The site on this cadherin-like domain-containing protein from Vibrio poses an awkward chemical problem. Its strands and loops mix acidic and other polar side chains with small hydrophobic ones, so a binder has to cover the greasy patches while compensating the polar groups for the water they lose.

Target sequence: DEAKVTVTVNPVNNAPTIKVDAVESITEDAVSTDTVVATLEVADTDTPEDQLTISLENNSNGYFVLVGNEVKLTQAGVDAVNNDELNLKDLTISASVSDGVNPTANDSDSLVVNRVNDAPTVENAI

Starting antibody Fv: VH: QVQLVQSGAEVKKPGASVKVSCKASGYTFTDYFMNWVRQAPGQGLEWMGEIYFIRGLAYYDEKFQGRVTMTRDTSISTAYMELSRLRSDDTAVYYCARRSVYRPRSSYYWGQGTTVTVSS VL: DIQMTQSPSFLSASVGDRVTITCRASQSINFFLAWYQQKPEKAPKRLIYKASSLQSGVPSRFSGSGSGTEFTLTISSLQPEDFATYYCQQTYDNPWTFGQGTKLEIK

Folding the sequences together gives this model.
């Protein structure tokens, strides 16, 4: 029975970091496909930003699209926000970054959807 | 840099209306919400509603239903809050407060307040 | 409407003290809560949004925590300029109701 002792000193490639900074709220009937819902802050001292892979996560409904470092609503997102039957109260934006070497870094943030209801109009001609 | 200047104090009788203005000065875009918050003498803060300045869409606390109207004039960077059918318990300082649509950390400005006194 | 209840309503403390103010919501508001400071005859100033996010220019001795229905504003070491009234506000559902306030006075 041999005791094996291995001491390895490897240079550490720094993992990238990501922060999702969502707006506080968006409002039904005041949104468009130009509406920015979050910004992503990405950093990696070892990898140029144009070589990092940045992905939106949990976006199967297709509500969000990444344009540069900005997350915007798609038309599907606009339609969902304006849909009274869905009655969305909040939305969560999730994103990840990879340098292809280190474990993927993740972050998420949320925003409130303000619902707009028309005031009741009482017209009683009786 | 950004400054919100509100219209002057008002004295009103019950049943009247008041319209408070809030003018933004300095450089700004119209992508913000203007909130209206009031404070009765010796009391806490009460949110009344907000208006999305660029779209003109307003959202009110239902307790002011039918009495409050929030509007804006983008050409002069001014928001308005009108409260009708005034009662003595509407006596308060009325504040406008501007919050950024996209940068909540850095852009939250308040007007100096407008005292509205409702007395018979 | 979501009711916001602050405690205590009144607090007396000395410079250098650690102070904690609590805010409770009548239903879950996730983390959509803001904290404001108001000095006499002045407009309020927002200190914190989304429960724990510090506004630019607010001293690091201010911190916020909580989610769901219970939230806390902490001032780690009181300064003379911190004696004021503090309000919480939920920003989850219309109307965006304030708590009733906590007056913090010098002892």
């Amino acid at each position: 029975d041999e005791a094996k002792v291995t001491v390895t000193v490897n240079p550490v490639n720094n993992a990238p970091t990501i922060k999702v900074d969502a707006v506080e709220s968006i409002t039904e009937d005041a949104v468009s496909t130009d509406t920015v819902v979050a910004t992503l802050e990405v950093a990696d001292t070892d990898t140029p930003e144009d070589q990092l892979t940045i992905s939106l996560e949990n976006n199967s409904n297709g509500y969000f699209v990444l344009v540069g470092n900005e997350v915007k609503l798609t038309q599907a997102g606009v339609d969902a926000v304006n849909n009274d039957e869905l009655n969305l109260k909040d939305l969560t934006i999730s994103a990840s970054v990879s340098d292809g070497v280190n474990p993927t870094a993740n972050d998420s943030d949320s925003l409130v959807v303000n619902r707009v209801n028309d005031a009741p109009t009482v017209e009683n001609a009786i | 840099q950004v400054q919100l200047v509100q219209s002057g104090a008002e004295v009103k009788k019950p049943g009247a209306s008041v319209k408070v203005s809030c003018k933004a000065s300095g450089y700004t875009f119209t992508d913000y919400f203007m909130n209206w918050v009031r404070q009765a003498p010796g009391q806490g803060l009460e949110w009344m509603g907000e208006i999305y300045f660029i779209r003109g869409l307003a959202y009110y606390d239902e307790k002011f239903q039918g009495r409050v109207t929030m509007t804006r004039d983008t050409s002069i960077s001014t928001a308005y809050m009108e409260l009708s059918r005034l009662r003595s318990d509407d006596t308060a300082v009325y504040y406008c407060a501007r919050r950024s649509v996209y940068r909540p950390r850095s852009s939250y400005y308040w007007g100096q307040g407008t005292t509205v006194t409702v007395s018979s | 409407d979501i009711q916001m209840t602050q405690s205590p309503s009144f607090l007396s403390a000395s410079v250098g003290d650690r102070v904690t103010i609590t805010c409770r919501a009548s239903q879950s508001i996730n983390f959509f809560l803001a904290w404001y400071q108001q000095k006499p005859e002045k407009a309020p100033k927002r200190l914190i949004y989304k429960a724990s996010s510090l506004q630019s220019g607010v001293p690091s001795r201010f911190s916020g925590s909580g989610s769901g229905t219970e939230f806390t504003l902490t001032i780690s070491s009181l300064q003379p300029e911190d004696f004021a009234t503090y309000y919480c506000q939920q920003t989850y559902d219309n109307p965006w109701t304030f708590g009733q306030g906590t007056k913090l006075e010098i002892k």

Residues are numbered sequentially along each chain, not by an antibody scheme. Every structure and change in binding here is computed rather than measured.

## Variant 1: heavy-chain 59 and light-chain 32

Q: Does tryptophan in place of heavy-chain Tyr59, with methionine in place of light-chain Phe32, strengthen the antibody's hold?

A: No, predicted binding gets weaker, so the starting design stays. Phe32 rests against target Ser110, Leu111 and Val112, while Tyr59 only grazes target Val116. The variant cannot be placed reliably on the target, and neither substitution can be blamed alone.

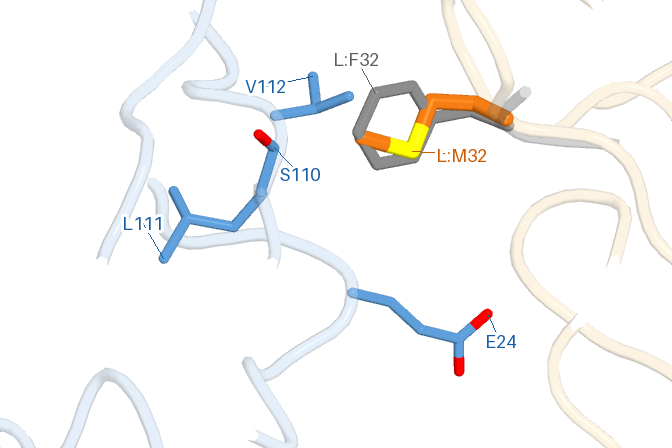
Methionine (orange) in place of light-chain Phe32 (gray), with target Glu24, Ser110, Leu111 and Val112 in blue. Throughout, dashed lines are the polar contacts of just the one model drawn; the text counts only contacts that most of the models share.

## Variant 2: heavy-chain 104

Q: What is the binding outcome of serine in place of heavy-chain Pro104?

A: A predicted improvement, making this the best design so far. In CDR-H3, proline lies against target Glu24 but cannot donate a hydrogen bond. Serine forms one, which plausibly suits this acidic neighbor better. The antibody also shifts: heavy-chain Phe33 and Tyr52 gain contact with target Asn114 and Thr27, respectively, while heavy-chain Tyr102 leaves target Val36.

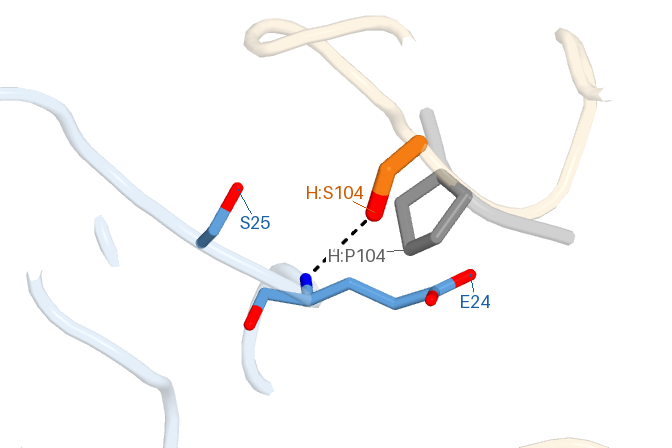
Serine in place of heavy-chain Pro104 near target Glu24 and Ser25, with the old binder overlaid on the new pose.

## Variant 3: light-chain 32

Q: Which binds more tightly, the variant with leucine in place of light-chain Phe32 or the best design so far?

A: The best design so far, by a wide predicted margin. This CDR-L1 ring covers target Asp90, Ser110, Leu111 and Val112. Leucine yields no dependable structure, suggesting that the patch needs a broad, flat face as well as hydrophobicity.

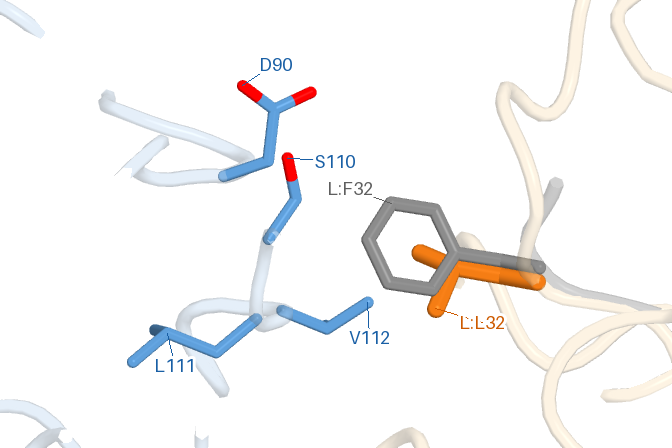
Leucine in place of light-chain Phe32, overlaid on the earlier pose beside target Asp90, Ser110, Leu111 and Val112.

## Variant 4: heavy-chain 33 and light-chain 50

Q: Keep or cut histidine in place of heavy-chain Phe33, together with valine in place of light-chain Lys50?

A: Cut; computed binding worsens sharply. Phe33, in CDR-H1, touches target Asn114 and Val116. Lys50, in CDR-L2, hydrogen-bonds to the target backbone at Ala22, Val23 and Ser110, lies along Glu24 and forms a salt bridge with Asp109. Valine's side chain can make none of those polar bonds. That is a likely cause, but the variant's placement is uncertain and histidine may contribute.

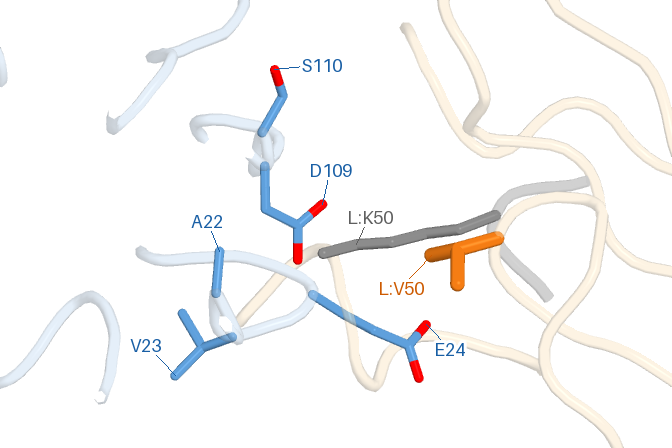
Valine in place of light-chain Lys50, overlaid on the earlier pose beside target Ala22, Val23, Glu24, Asp109 and Ser110.

## Variant 5: light-chain 92

Q: How does proline in place of light-chain Tyr92 look for binding?

A: Poor; predicted binding deteriorates greatly. Tyr92 only brushes target Lys89, Asp90 and Val112, so its contacts hardly explain the drop. Proline may distort the CDR-L3 backbone, though there is no trustworthy structure to check.

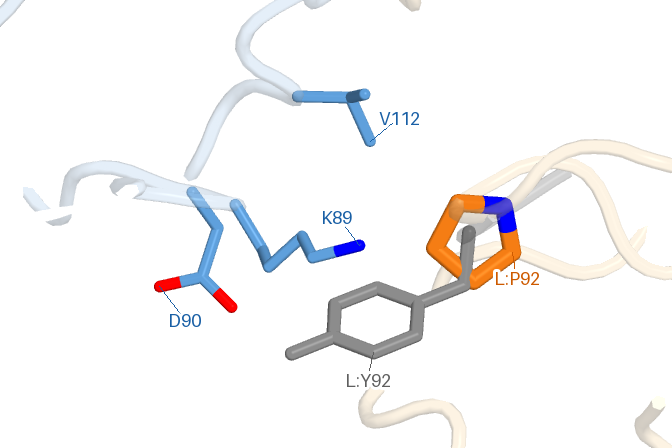
Proline in place of light-chain Tyr92, overlaid on the earlier pose beside target Lys89, Asp90 and Val112.

## Variant 6: light-chain 50

Q: Does arginine in place of light-chain Lys50 outperform the best design so far?

A: No, it is predicted to underperform badly, with no clear bound arrangement. Arginine keeps the positive charge, but its wide, flat tip probably cannot fit where lysine's compact amine reaches both the target backbone and Asp109.

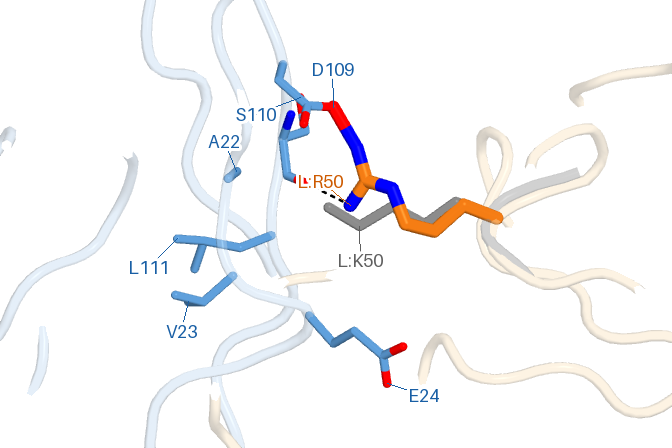
Arginine in place of light-chain Lys50, with target Ala22, Val23, Glu24, Asp109 and Ser110.

## Variant 7: heavy-chain 52

Q: Does threonine in place of heavy-chain Tyr52 strengthen binding?

A: No, modelled binding gets much weaker. This CDR-H2 tyrosine sits against target Thr27 and Val116. Threonine may be too short to span them, although its own contacts cannot be resolved.

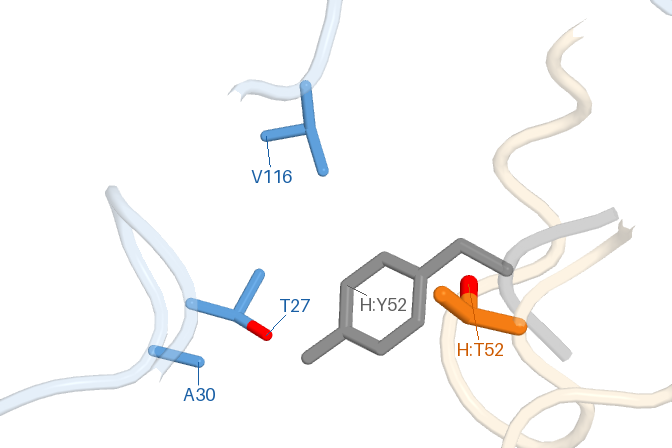
Threonine in place of heavy-chain Tyr52, overlaid on the earlier pose beside target Thr27, Ala30 and Val116.

## Variant 8: heavy-chain 99

Q: What comes of leucine in place of heavy-chain Arg99?

A: A reduction in predicted binding. This CDR-H3 arginine hydrogen-bonds to target Asn114, whereas leucine merely skims target Glu24. The antibody moves and gains other contacts, including a salt bridge from heavy-chain Arg103 to target Glu70. These apparently do not repay losing the hydrogen bond and heavy-chain Phe33's contact with Asn114.

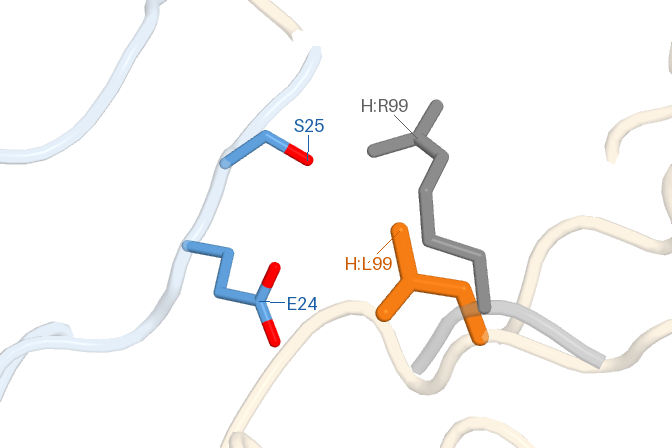
Leucine in place of heavy-chain Arg99 near target Glu24 and Ser25, with the old binder overlaid on the new pose.

## Variant 9: heavy-chain 52

Q: Which binds more tightly, the variant with glutamine in place of heavy-chain Tyr52 or the best design so far?

A: The best design so far is predicted to bind far more tightly. Glutamine reaches farther than threonine, yet it too gives no reliable complex. Together, the two results suggest that tyrosine's ring is what suits target Thr27 and Val116.

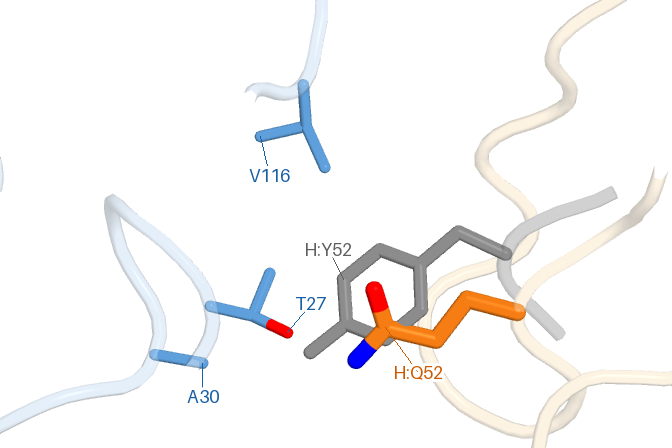
Glutamine in place of heavy-chain Tyr52, overlaid on the earlier pose beside target Thr27, Ala30 and Val116.

## Variant 10: light-chain 93

Q: Keep or cut glutamate in place of light-chain Asp93?

A: Cut; expected binding falls steeply. Asp93, in CDR-L3, forms a salt bridge with target Lys89. Glutamate has the same charge, so its extra carbon may upset the pairing or the loop's shape. The modelled complex is too uncertain to say which.

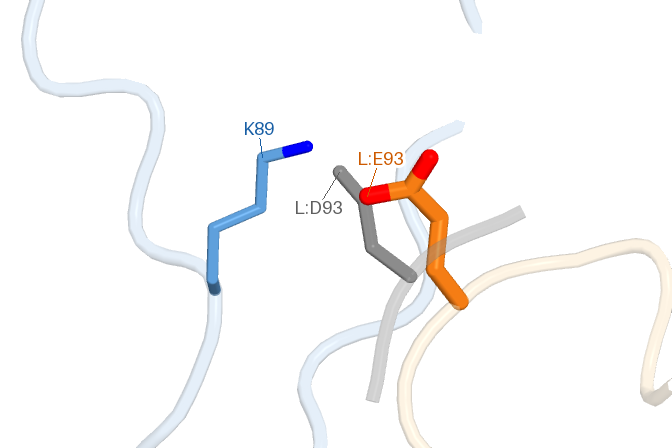
Glutamate in place of light-chain Asp93, with target Lys89.

## Variant 11: heavy-chain 103 and light-chain 31

Q: How does proline in place of heavy-chain Arg103, with lysine in place of light-chain Phe31, look for binding?

A: Promising: predicted binding improves, and both substitutions carry forward. Arg103 has no stable partner, whereas proline's compact ring nestles against target Asp21, Ala22, Val23, Val36, Ala38 and Thr39, a largely hydrophobic patch. In CDR-L1, lysine trades phenylalanine's contact with target Ser110 for a salt bridge to Asp109.

The antibody shifts too, bringing heavy-chain Arg55, Tyr59 and Tyr102 onto target Ala30, Thr27 and Val36, respectively, while the contacts gained by heavy-chain Phe33 and Tyr52 in variant 2 lapse. This variant alone cannot divide the credit.

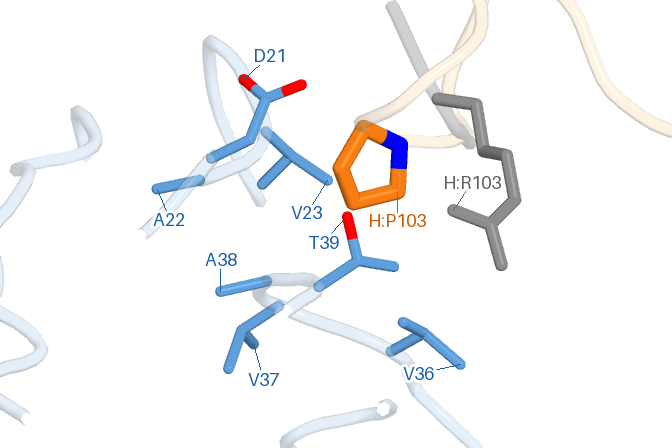
Proline in place of heavy-chain Arg103 near target Asp21 to Val23 and Val36 to Thr39, with the old binder overlaid on the new pose.

## Variant 12: heavy-chain 103

Q: Does serine in place of heavy-chain Pro103 outperform the best design so far?

A: No, it is predicted to underperform. Serine makes no lasting contact with the patch that proline covers, and neighboring Tyr102 loses its packing against target Thr39 and Glu70. A new salt bridge from heavy-chain Arg105 to target Glu41 does not appear to compensate. Being small is evidently not enough here.

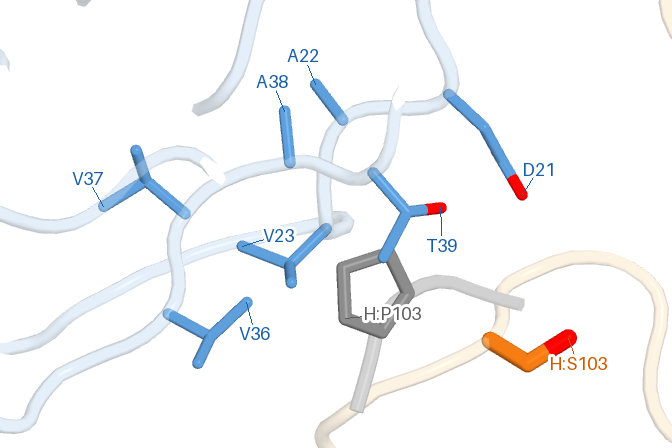
Serine in place of heavy-chain Pro103, with target Asp21 to Val23 and Val36 to Thr39.

## Variant 13: heavy-chain 33

Q: Does leucine in place of heavy-chain Phe33 strengthen the antibody's hold?

A: Yes, predicted binding strengthens, giving a new best design so far. Phe33 by now only grazes target Ser25 and Thr27, and leucine has no consistent target contact. Heavy-chain Arg55 also stops packing against target Ala30, so the contacts do not explain the gain. The smaller side chain may let nearby loops settle better.

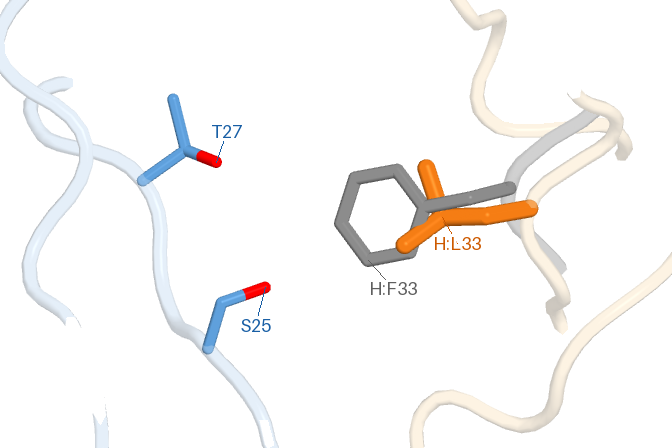
Leucine in place of heavy-chain Phe33, with target Ser25 and Thr27.

## Variant 14: heavy-chain 103

Q: What is the binding outcome of arginine in place of heavy-chain Pro103?

A: A large predicted reduction, so proline stays. Proline contacts target Asp21, Val23, Val36, Ala38 and Thr39, while arginine just brushes Ala22 and Val23. The antibody shifts, and heavy-chain Tyr102 loses target Val36, Thr39 and its hydrogen bond to Glu70. Because light-chain Lys31 remains, this isolates proline's value, which probably combines nonpolar packing with a stiffer CDR-H3.

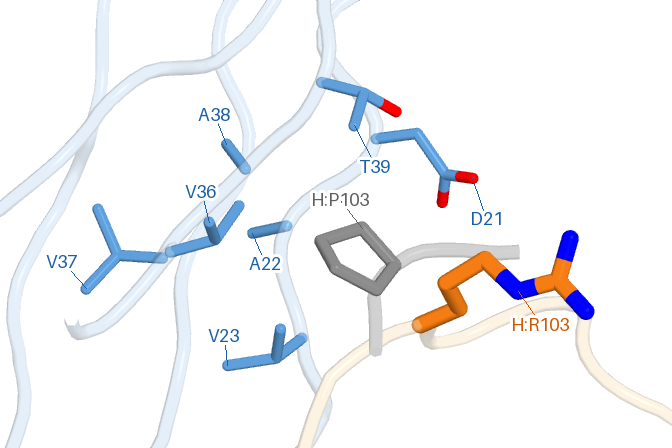
Arginine in place of heavy-chain Pro103, with target Asp21 to Val23 and Val36 to Thr39.

## What this target wants

The best design overall is variant 13, predicted to bind far better than the start, with a confidently modelled interface. It carries heavy-chain Leu33, Pro103 and Ser104, plus light-chain Lys31.

Its sequence: VH: QVQLVQSGAEVKKPGASVKVSCKASGYTFTDYLMNWVRQAPGQGLEWMGEIYFIRGLAYYDEKFQGRVTMTRDTSISTAYMELSRLRSDDTAVYYCARRSVYPSRSSYYWGQGTTVTVSS VL: DIQMTQSPSFLSASVGDRVTITCRASQSINKFLAWYQQKPEKAPKRLIYKASSLQSGVPSRFSGSGSGTEFTLTISSLQPEDFATYYCQQTYDNPWTFGQGTKLEIK

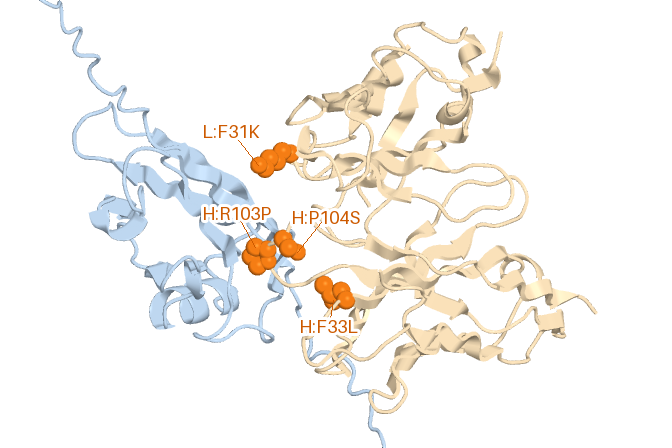
The final complex, with the target pale blue, the binder pale orange and side chains that differ from the start as orange spheres.

On the light chain, the predictions favor precisely sized charges: Lys50 for the target's backbone and Asp109, and Asp93 for target Lys89. Light-chain Lys31 also pairs with Asp109, though its separate value is untested. Aromatic rings are preferred at light-chain 32, over target Ser110 to Val112, and at 92, beside target Lys89 and Asp90, although proline is the only alternative tried at 92.

On the heavy chain, they favor rigid Pro103 against the target's valine and alanine patch, with Tyr102 alongside. They also favor Tyr52 against target Thr27 and a hydrogen-bonding Arg99, which ends up paired with target Ser25. Leucine is preferred to phenylalanine at heavy-chain 33, and serine to proline at 104, although neither is a main contact in the final complex.

The predictions argue against trimming these aromatic rings, replacing hydrogen-bonding side chains with hydrophobic ones, or putting polar residues at heavy-chain 103. Above all, they warn against treating like charges as interchangeable: at light-chain 50 and 93, shape and reach appear to matter as well as sign.